The target is a T9SS type A sorting domain-containing protein from Aestuariibaculum.

Target sequence: MKQIYFLFLIALFGANQMFAQPCPESGGAIQNGTVIVFYYPNAATDCSSMPASITVTDNVTTNASTFSLDTDACGNTIASYTLTTGDALSGQGFEVTTGFDSNCSYSDGTLPVEAFELMGKDLKIYPSPVVKGNEIELAFGFTTSAKIEVYNITGKLVLIDNIEESASKSINISSLVNGLYMVKIGADYGTITRKIVISK

Starting minibinder: DPFFAALHIILYLRARGGITKRTLKQLLFMIRDKTEDEEFKREAEELIEEVKKAESLEDLIEIADKASNVILEILKKEAQ

Co-folded model of the target and the binder:
Amino acid sequence: MKQIYFLFLIALFGANQMFAQPCPESGGAIQNGTVIVFYYPNAATDCSSMPASITVTDNVTTNASTFSLDTDACGNTIASYTLTTGDALSGQGFEVTTGFDSNCSYSDGTLPVEAFELMGKDLKIYPSPVVKGNEIELAFGFTTSAKIEVYNITGKLVLIDNIEESASKSINISSLVNGLYMVKIGADYGTITRKIVISK
Amino acid sequence: DPFFAALHIILYLRARGGITKRTLKQLLFMIRDKTEDEEFKREAEELIEEVKKAESLEDLIEIADKASNVILEILKKEAQ
């Protein structure tokens, strides 16, 4: 009687733990459609919770393939899967049909929101506020090329400059009166916007 | 994570026909300058040189695929 009770309770508890993980937040195919990379920075998922094998249907060919977890390439925020059976993905999107708690659809042609902002998250513009002097420094932390535009609070463009293959740029602001300004840094695939204050 | 953002940008550009010397070089500069691993820096520099020598879209796509692999290896190391 007691032992049957205990085994029954273990079975109920174990059944609750059999739920598959939710779809990774982002994913895409690389290496000519032979590797899938998933990114899940906000999930409490780790490598032990990821399916060992997934079935994937390509959006163009509609063919199904099997991908296996790369156990040496799995962590708290990223996992990769390598093709083990079937054809490589076309690079035009795919659907994962087994392994997760639902079907998971991914488009290879969708740019993450603010991708350039994420690349340049460590961008520093100093000094701010500008209390003396006539220059500000933009420090990116990596070599880039971009257009720099400064707008006043009315939205008027008041200064243009550029960075060409450099990790930093000094901008002369002697023509700008005291106030709040928006600095827009534009590259081929995104923009970064920062606020500066001139208070001399 | 800036390396994962770079990987998504490569995938986006590849899908849209936006792989060019300019766009690929920009991504490789970021990889070279942000990684602290000297081997990954050297790999990025080699790919930058390959971009300069590229003569076709097919050459650039091959270099983009190599860059994706370097980014993946960086991300794997960060996950450890």

All structures and binding effects here are computed estimates that would need confirming by experiment.

## Step 1: R32D/K34R

The R32D/K34R variant's predicted binding fell short of the starting design's. On binder helix 2, R32 had hydrogen-bonded to target T143, while K34 had formed a salt bridge with target D122 and leaned on F142. The variant could not be placed reliably, so neither substitution could be singled out.

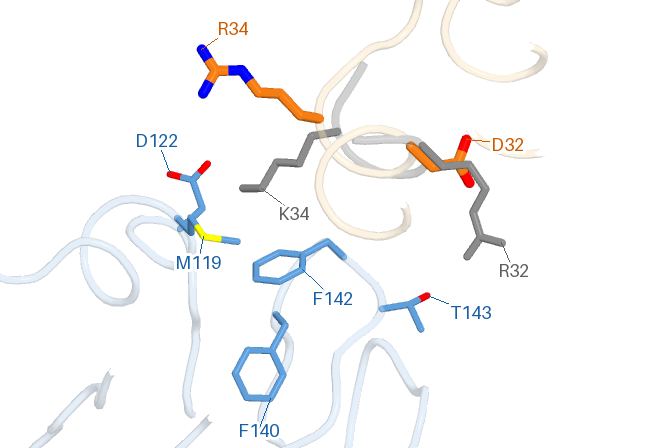
R32D/K34R overlaid on the earlier pose near target D122, F142 and T143, with old side chains gray, new ones orange and target residues blue. These views use one predicted model apiece and draw its polar contacts as dashes; the text goes by what most predictions agree on, which may be fewer bonds.

## Step 2: R32K

With R32K in place, the binder was predicted to bind more loosely. Lysine kept the charge, so arginine's reach or geometry may have mattered for bonding to target T143, though no dependable pose showed this.

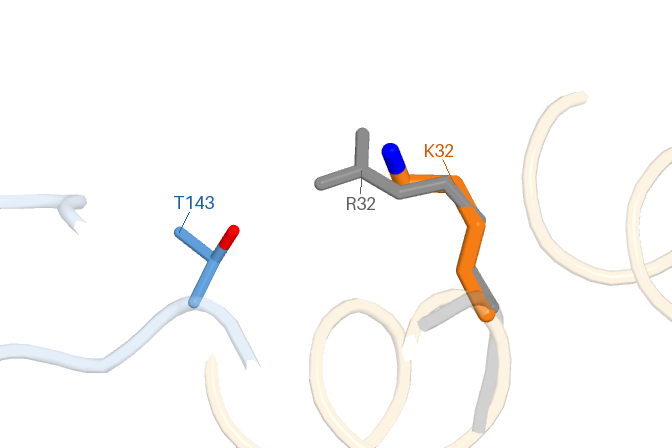
R32K overlaid on the earlier pose beside target T143.

## Step 3: F29T/L72M

In silico, F29T/L72M lowered affinity. Binder F29 had rested against target T143 and E165, and L72, on helix 4, against target I30 and V37. Losing the ring or swapping in flexible methionine could have loosened the packing, but the new pose was uncertain.

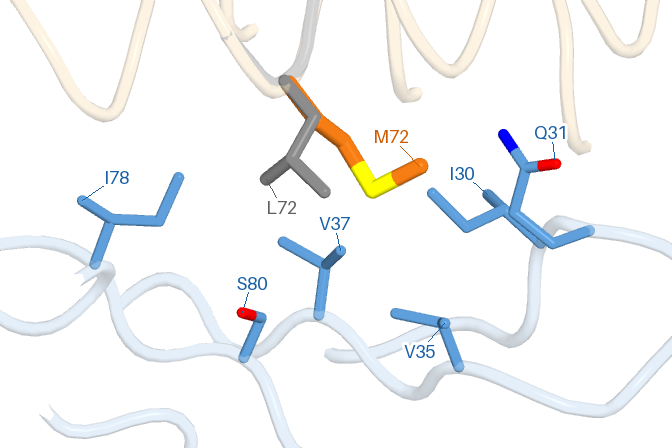
L72M overlaid on the earlier pose near target I30, V37 and S80.

## Step 4: D33S/D65E

The D33S/D65E variant underperformed the starting design in modelled binding. Binder D33 had hydrogen-bonded to both the backbone and side chain of target T143, which a short serine might struggle to match. Binder D65 had bonded to target Q31 through its own backbone. Without a trustworthy pose, the cause remained open.

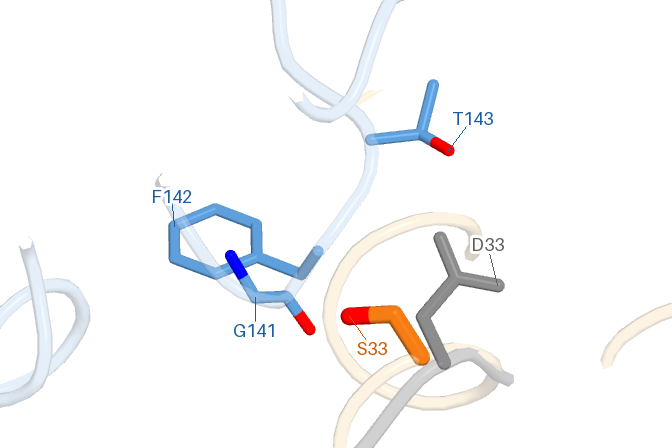
D33S overlaid on the earlier pose beside target G141, F142 and T143.

## Step 5: L75N

Once L75N was made, the binder was expected to bind more tightly. On helix 4, leucine had simply packed against target I78. Asparagine kept that contact and added a hydrogen bond to the backbone of target A73, suggesting that an amide suited this spot. Binder D1 also gained a hydrogen bond to target T77. L75N was carried forward.

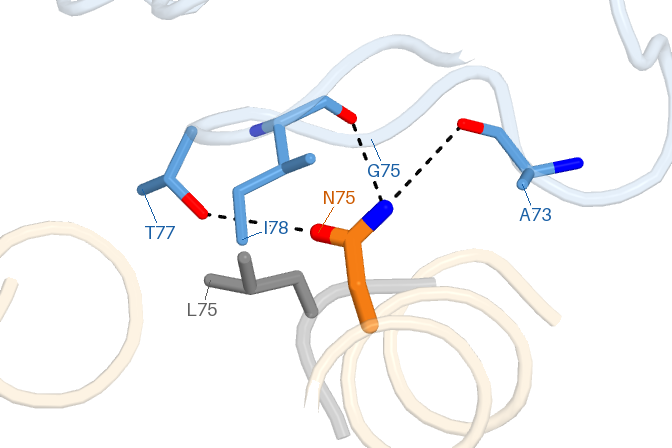
L75N among target A73, G75, T77 and I78.

## Step 6: H8S/D33N

H8S/D33N sharply reduced computed affinity relative to the best design so far. On helix 1, H8 had touched target S26, L111 and P112. Serine offered less packing surface, and D33N removed a charge beside target T143. Either could have hurt, but no reliable pose emerged.

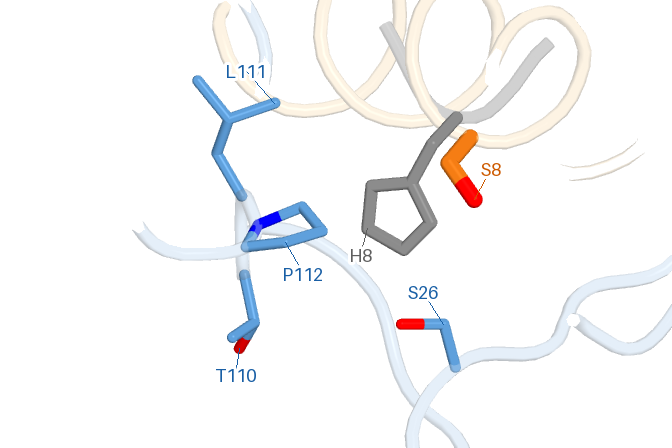
H8S overlaid on the earlier pose near target S26, L111 and P112.

## Step 7: H8K/S68N

The H8K/S68N variant's predicted binding surpassed that of the best design so far. K8 kept histidine's contact with target P112, touched E114 and hydrogen-bonded to the backbone of G27, plausibly helped by its long, amine-tipped chain. On helix 4, N68 settled against target I30, which serine had only grazed. Their contributions were not separated, and both were kept.

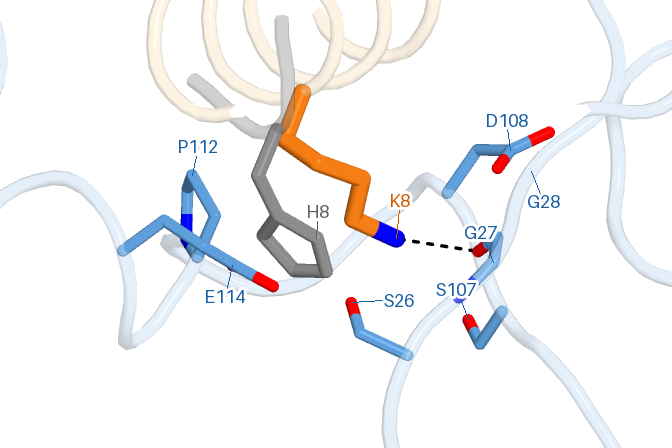
H8K near target G27, D108, P112 and E114.

## Step 8: Y12F/R22K

Carrying Y12F/R22K, the binder was predicted to bind much as before. F12 covered the same target loop as tyrosine, G109 to P112, and K22 preserved the salt bridge to target D188. A ring and a positive charge apparently sufficed. Neither substitution was retained.

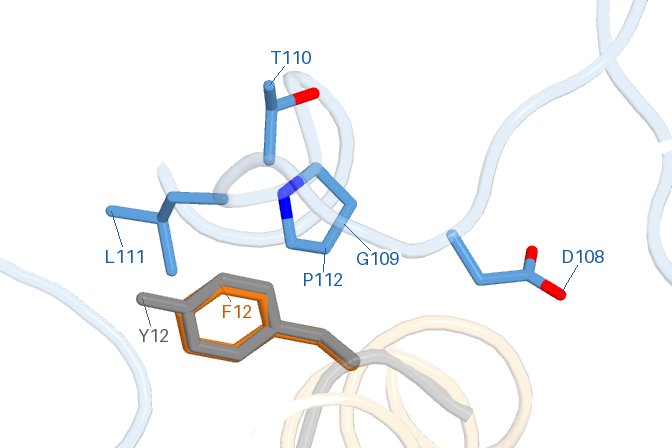
Y12F against target residues D108 to P112.

## Step 9: M30Y

In the calculations, M30Y raised affinity. On helix 2, methionine had lain against target L118 and F142. Tyrosine held on to F142, packed against target M119 and hydrogen-bonded to its backbone. A ring with a polar tip seemed well suited to doing both jobs. Binder A6 and L27 also gained contact with M119, and M30Y joined the design.

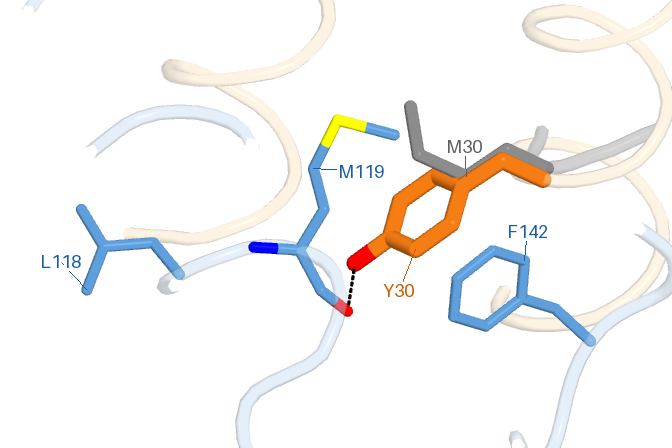
M30Y beside target L118, M119 and F142.

## Step 10: L11F/Y12M

The L11F/Y12M variant's modelled binding fell far below that of the best design so far. On helix 1, F11 stayed against target G28 and I30 but traded A29 and D108 for G27 and V37. M12 touched target A115, giving up tyrosine's packing along G109 to L111 and the backbone hydrogen bond with D108. Leaving that loop was a plausible cost, though either substitution might have caused it.

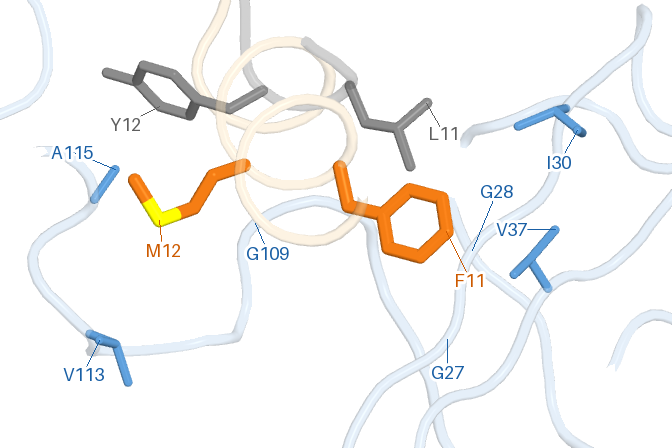
L11F/Y12M near target G28, I30, V37, G109 and A115.

## Step 11: E73K

After E73K, the binder was expected to hold the target about as well as before. Neither side chain at this helix 4 position made a lasting target contact, which probably explained why reversing the charge mattered little. The design kept E73.

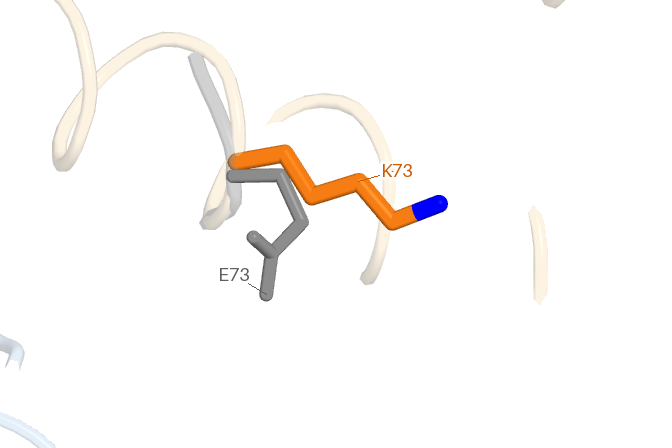
E73K, with no target residue close enough to draw.

## Step 12: E78Q

In silico, E78Q weakened binding. Near the end of helix 4, glutamate and glutamine both merely brushed target N76, so the contacts did not explain the loss.

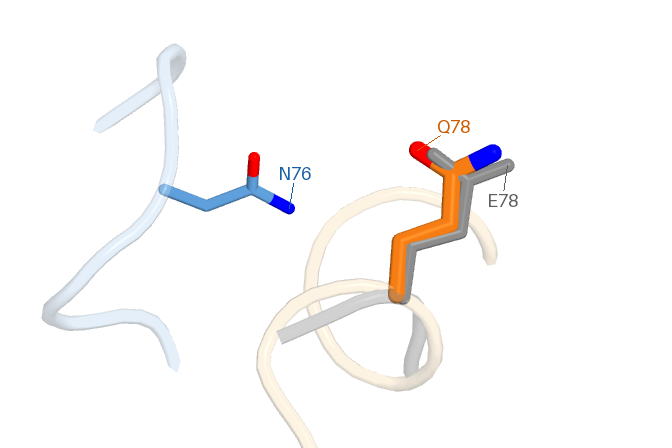
E78Q beside target N76.

## Step 13: Y30V

The Y30V variant trailed the best design so far in predicted binding. Valine touched target L118 and F142, as methionine once had, but lost the packing and hydrogen bond with M119. That strengthened the case that tyrosine's advantage lay in reaching M119.

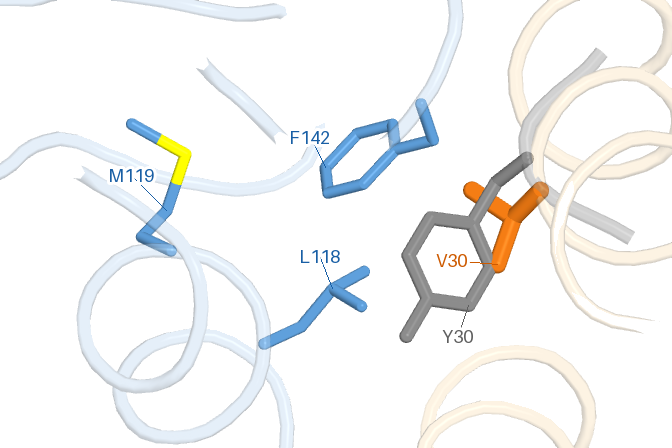
Y30V near target L118, M119 and F142.

## Step 14: Y12N/K34I

With Y12N/K34I, the binder was predicted to bind far more loosely. Y12N removed the ring lying along target G109 to L111, and K34I removed the charge paired with target D122. Both were plausible causes, but the variant's placement was too uncertain to say more.

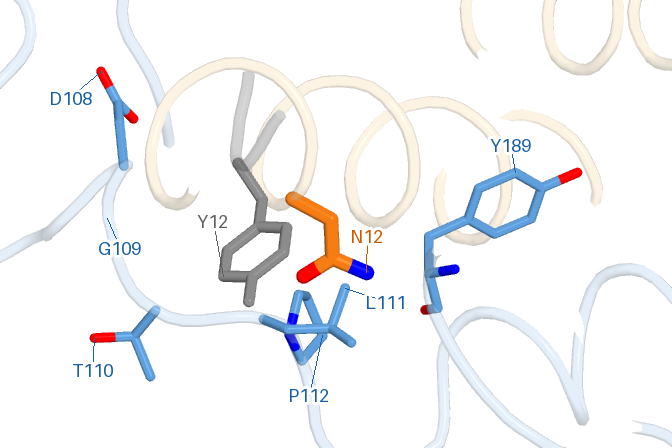
Y12N overlaid on the earlier pose near target D108 to P112 and Y189.

## Step 15: F4W/D33S

F4W/D33S left computed affinity roughly unchanged. On helix 1, W4 kept phenylalanine's contacts, including target V37, Y39 and I78, and added hydrogen bonds to S26 and E114. S33 lost aspartate's bonds to target T143 and only skimmed G141 and F142. A gain may have offset a loss, but neither substitution was tested alone, and neither was kept.

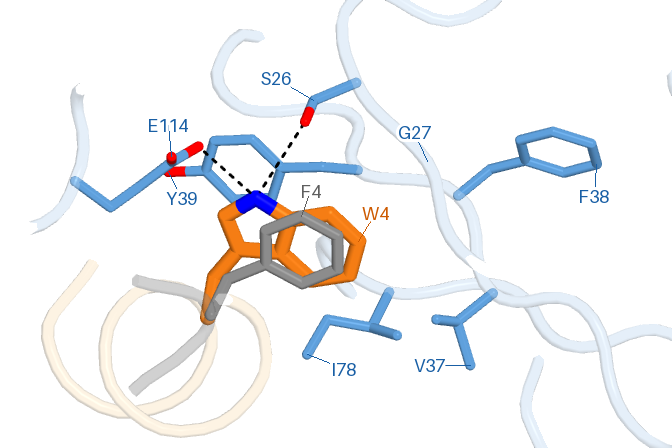
F4W among target S26, V37, Y39, I78 and E114.

## Step 16: I9L

The I9L variant's predicted binding was weaker than that of the best design so far. Leucine retained this helix 1 position's contacts with target A115 and Y189 and added P112. However, binder A5 and A6 lost touch with target A115 and M119, respectively, and binder Q26 lost its hydrogen bond to Y189. The different branching may have shifted the surrounding fit.

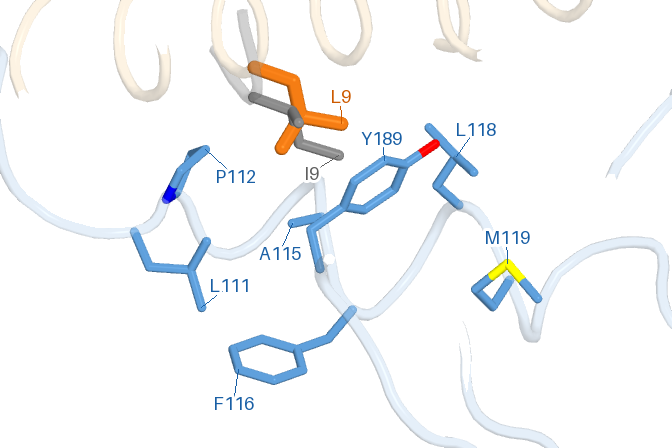
I9L near target P112, A115, M119 and Y189.

## Step 17: L72F

Once L72F was introduced, the binder's modelled grip became much looser. Leucine had sat against target V37 and S80, whereas phenylalanine found no consistent partner. Binder F4 and L7 lost V37 too, suggesting that the ring was too bulky and displaced the binder.

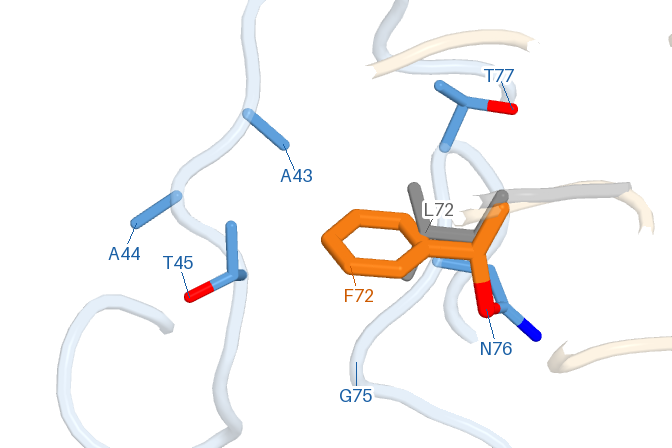
L72F, with the old binder overlaid on the new pose, near target A43 to T45 and G75 to T77.

## Step 18: K8Y

In silico, K8Y cut affinity steeply. In the best design so far, K8 had hydrogen-bonded to the backbone of target G27 and formed a salt bridge with D108. Tyrosine made neither link, lying instead against target Y39, L111 and L118. That packing apparently could not replace lysine's polar contacts.

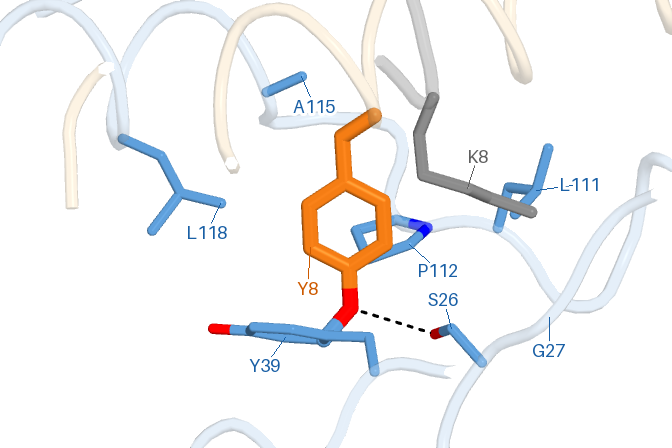
K8Y near target G27, Y39, L111 and L118.

## What this target wants

The best design overall came from step 9 and carried H8K/M30Y/S68N/L75N. Its predicted binding was far better than the starting design's, and its interface was modelled with confidence.

Final sequence: DPFFAALKIILYLRARGGITKRTLKQLLFYIRDKTEDEEFKREAEELIEEVKKAESLEDLIEIADKANNVILEINKKEAQ

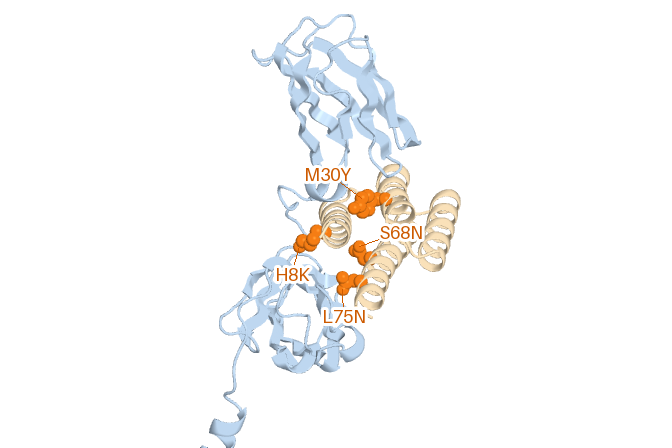
The final complex, with the target pale blue, the binder pale orange and the substituted side chains as orange spheres.

On binder helix 1, the predictions favored an aromatic residue at 4 against target V37 and Y39, lysine at 8 reaching target G27 and D108, and isoleucine at 9. They also favored keeping leucine at 11 together with tyrosine or phenylalanine at 12, whose ring lay along target G109 to L111.

On helix 2, they favored tyrosine at 30 for target M119 and F142, and arginine at 32 for target T143. Positive charges at 22 and 34, facing target D188 and D122, and aspartate at 33 looked worth keeping, though these were changed only in paired substitutions. On helix 4, they favored leucine at 72 against target V37 and asparagine at 75, which combined packing on target I78 with hydrogen bonding to the neighboring loop. Asparagine at 68 was tested only alongside H8K.

The predictions argued against rings at 8 or 72, a small side chain at 30, and combinations that removed the ring at 12. Even conservative substitutions such as R32K, I9L and E78Q came at a computed cost.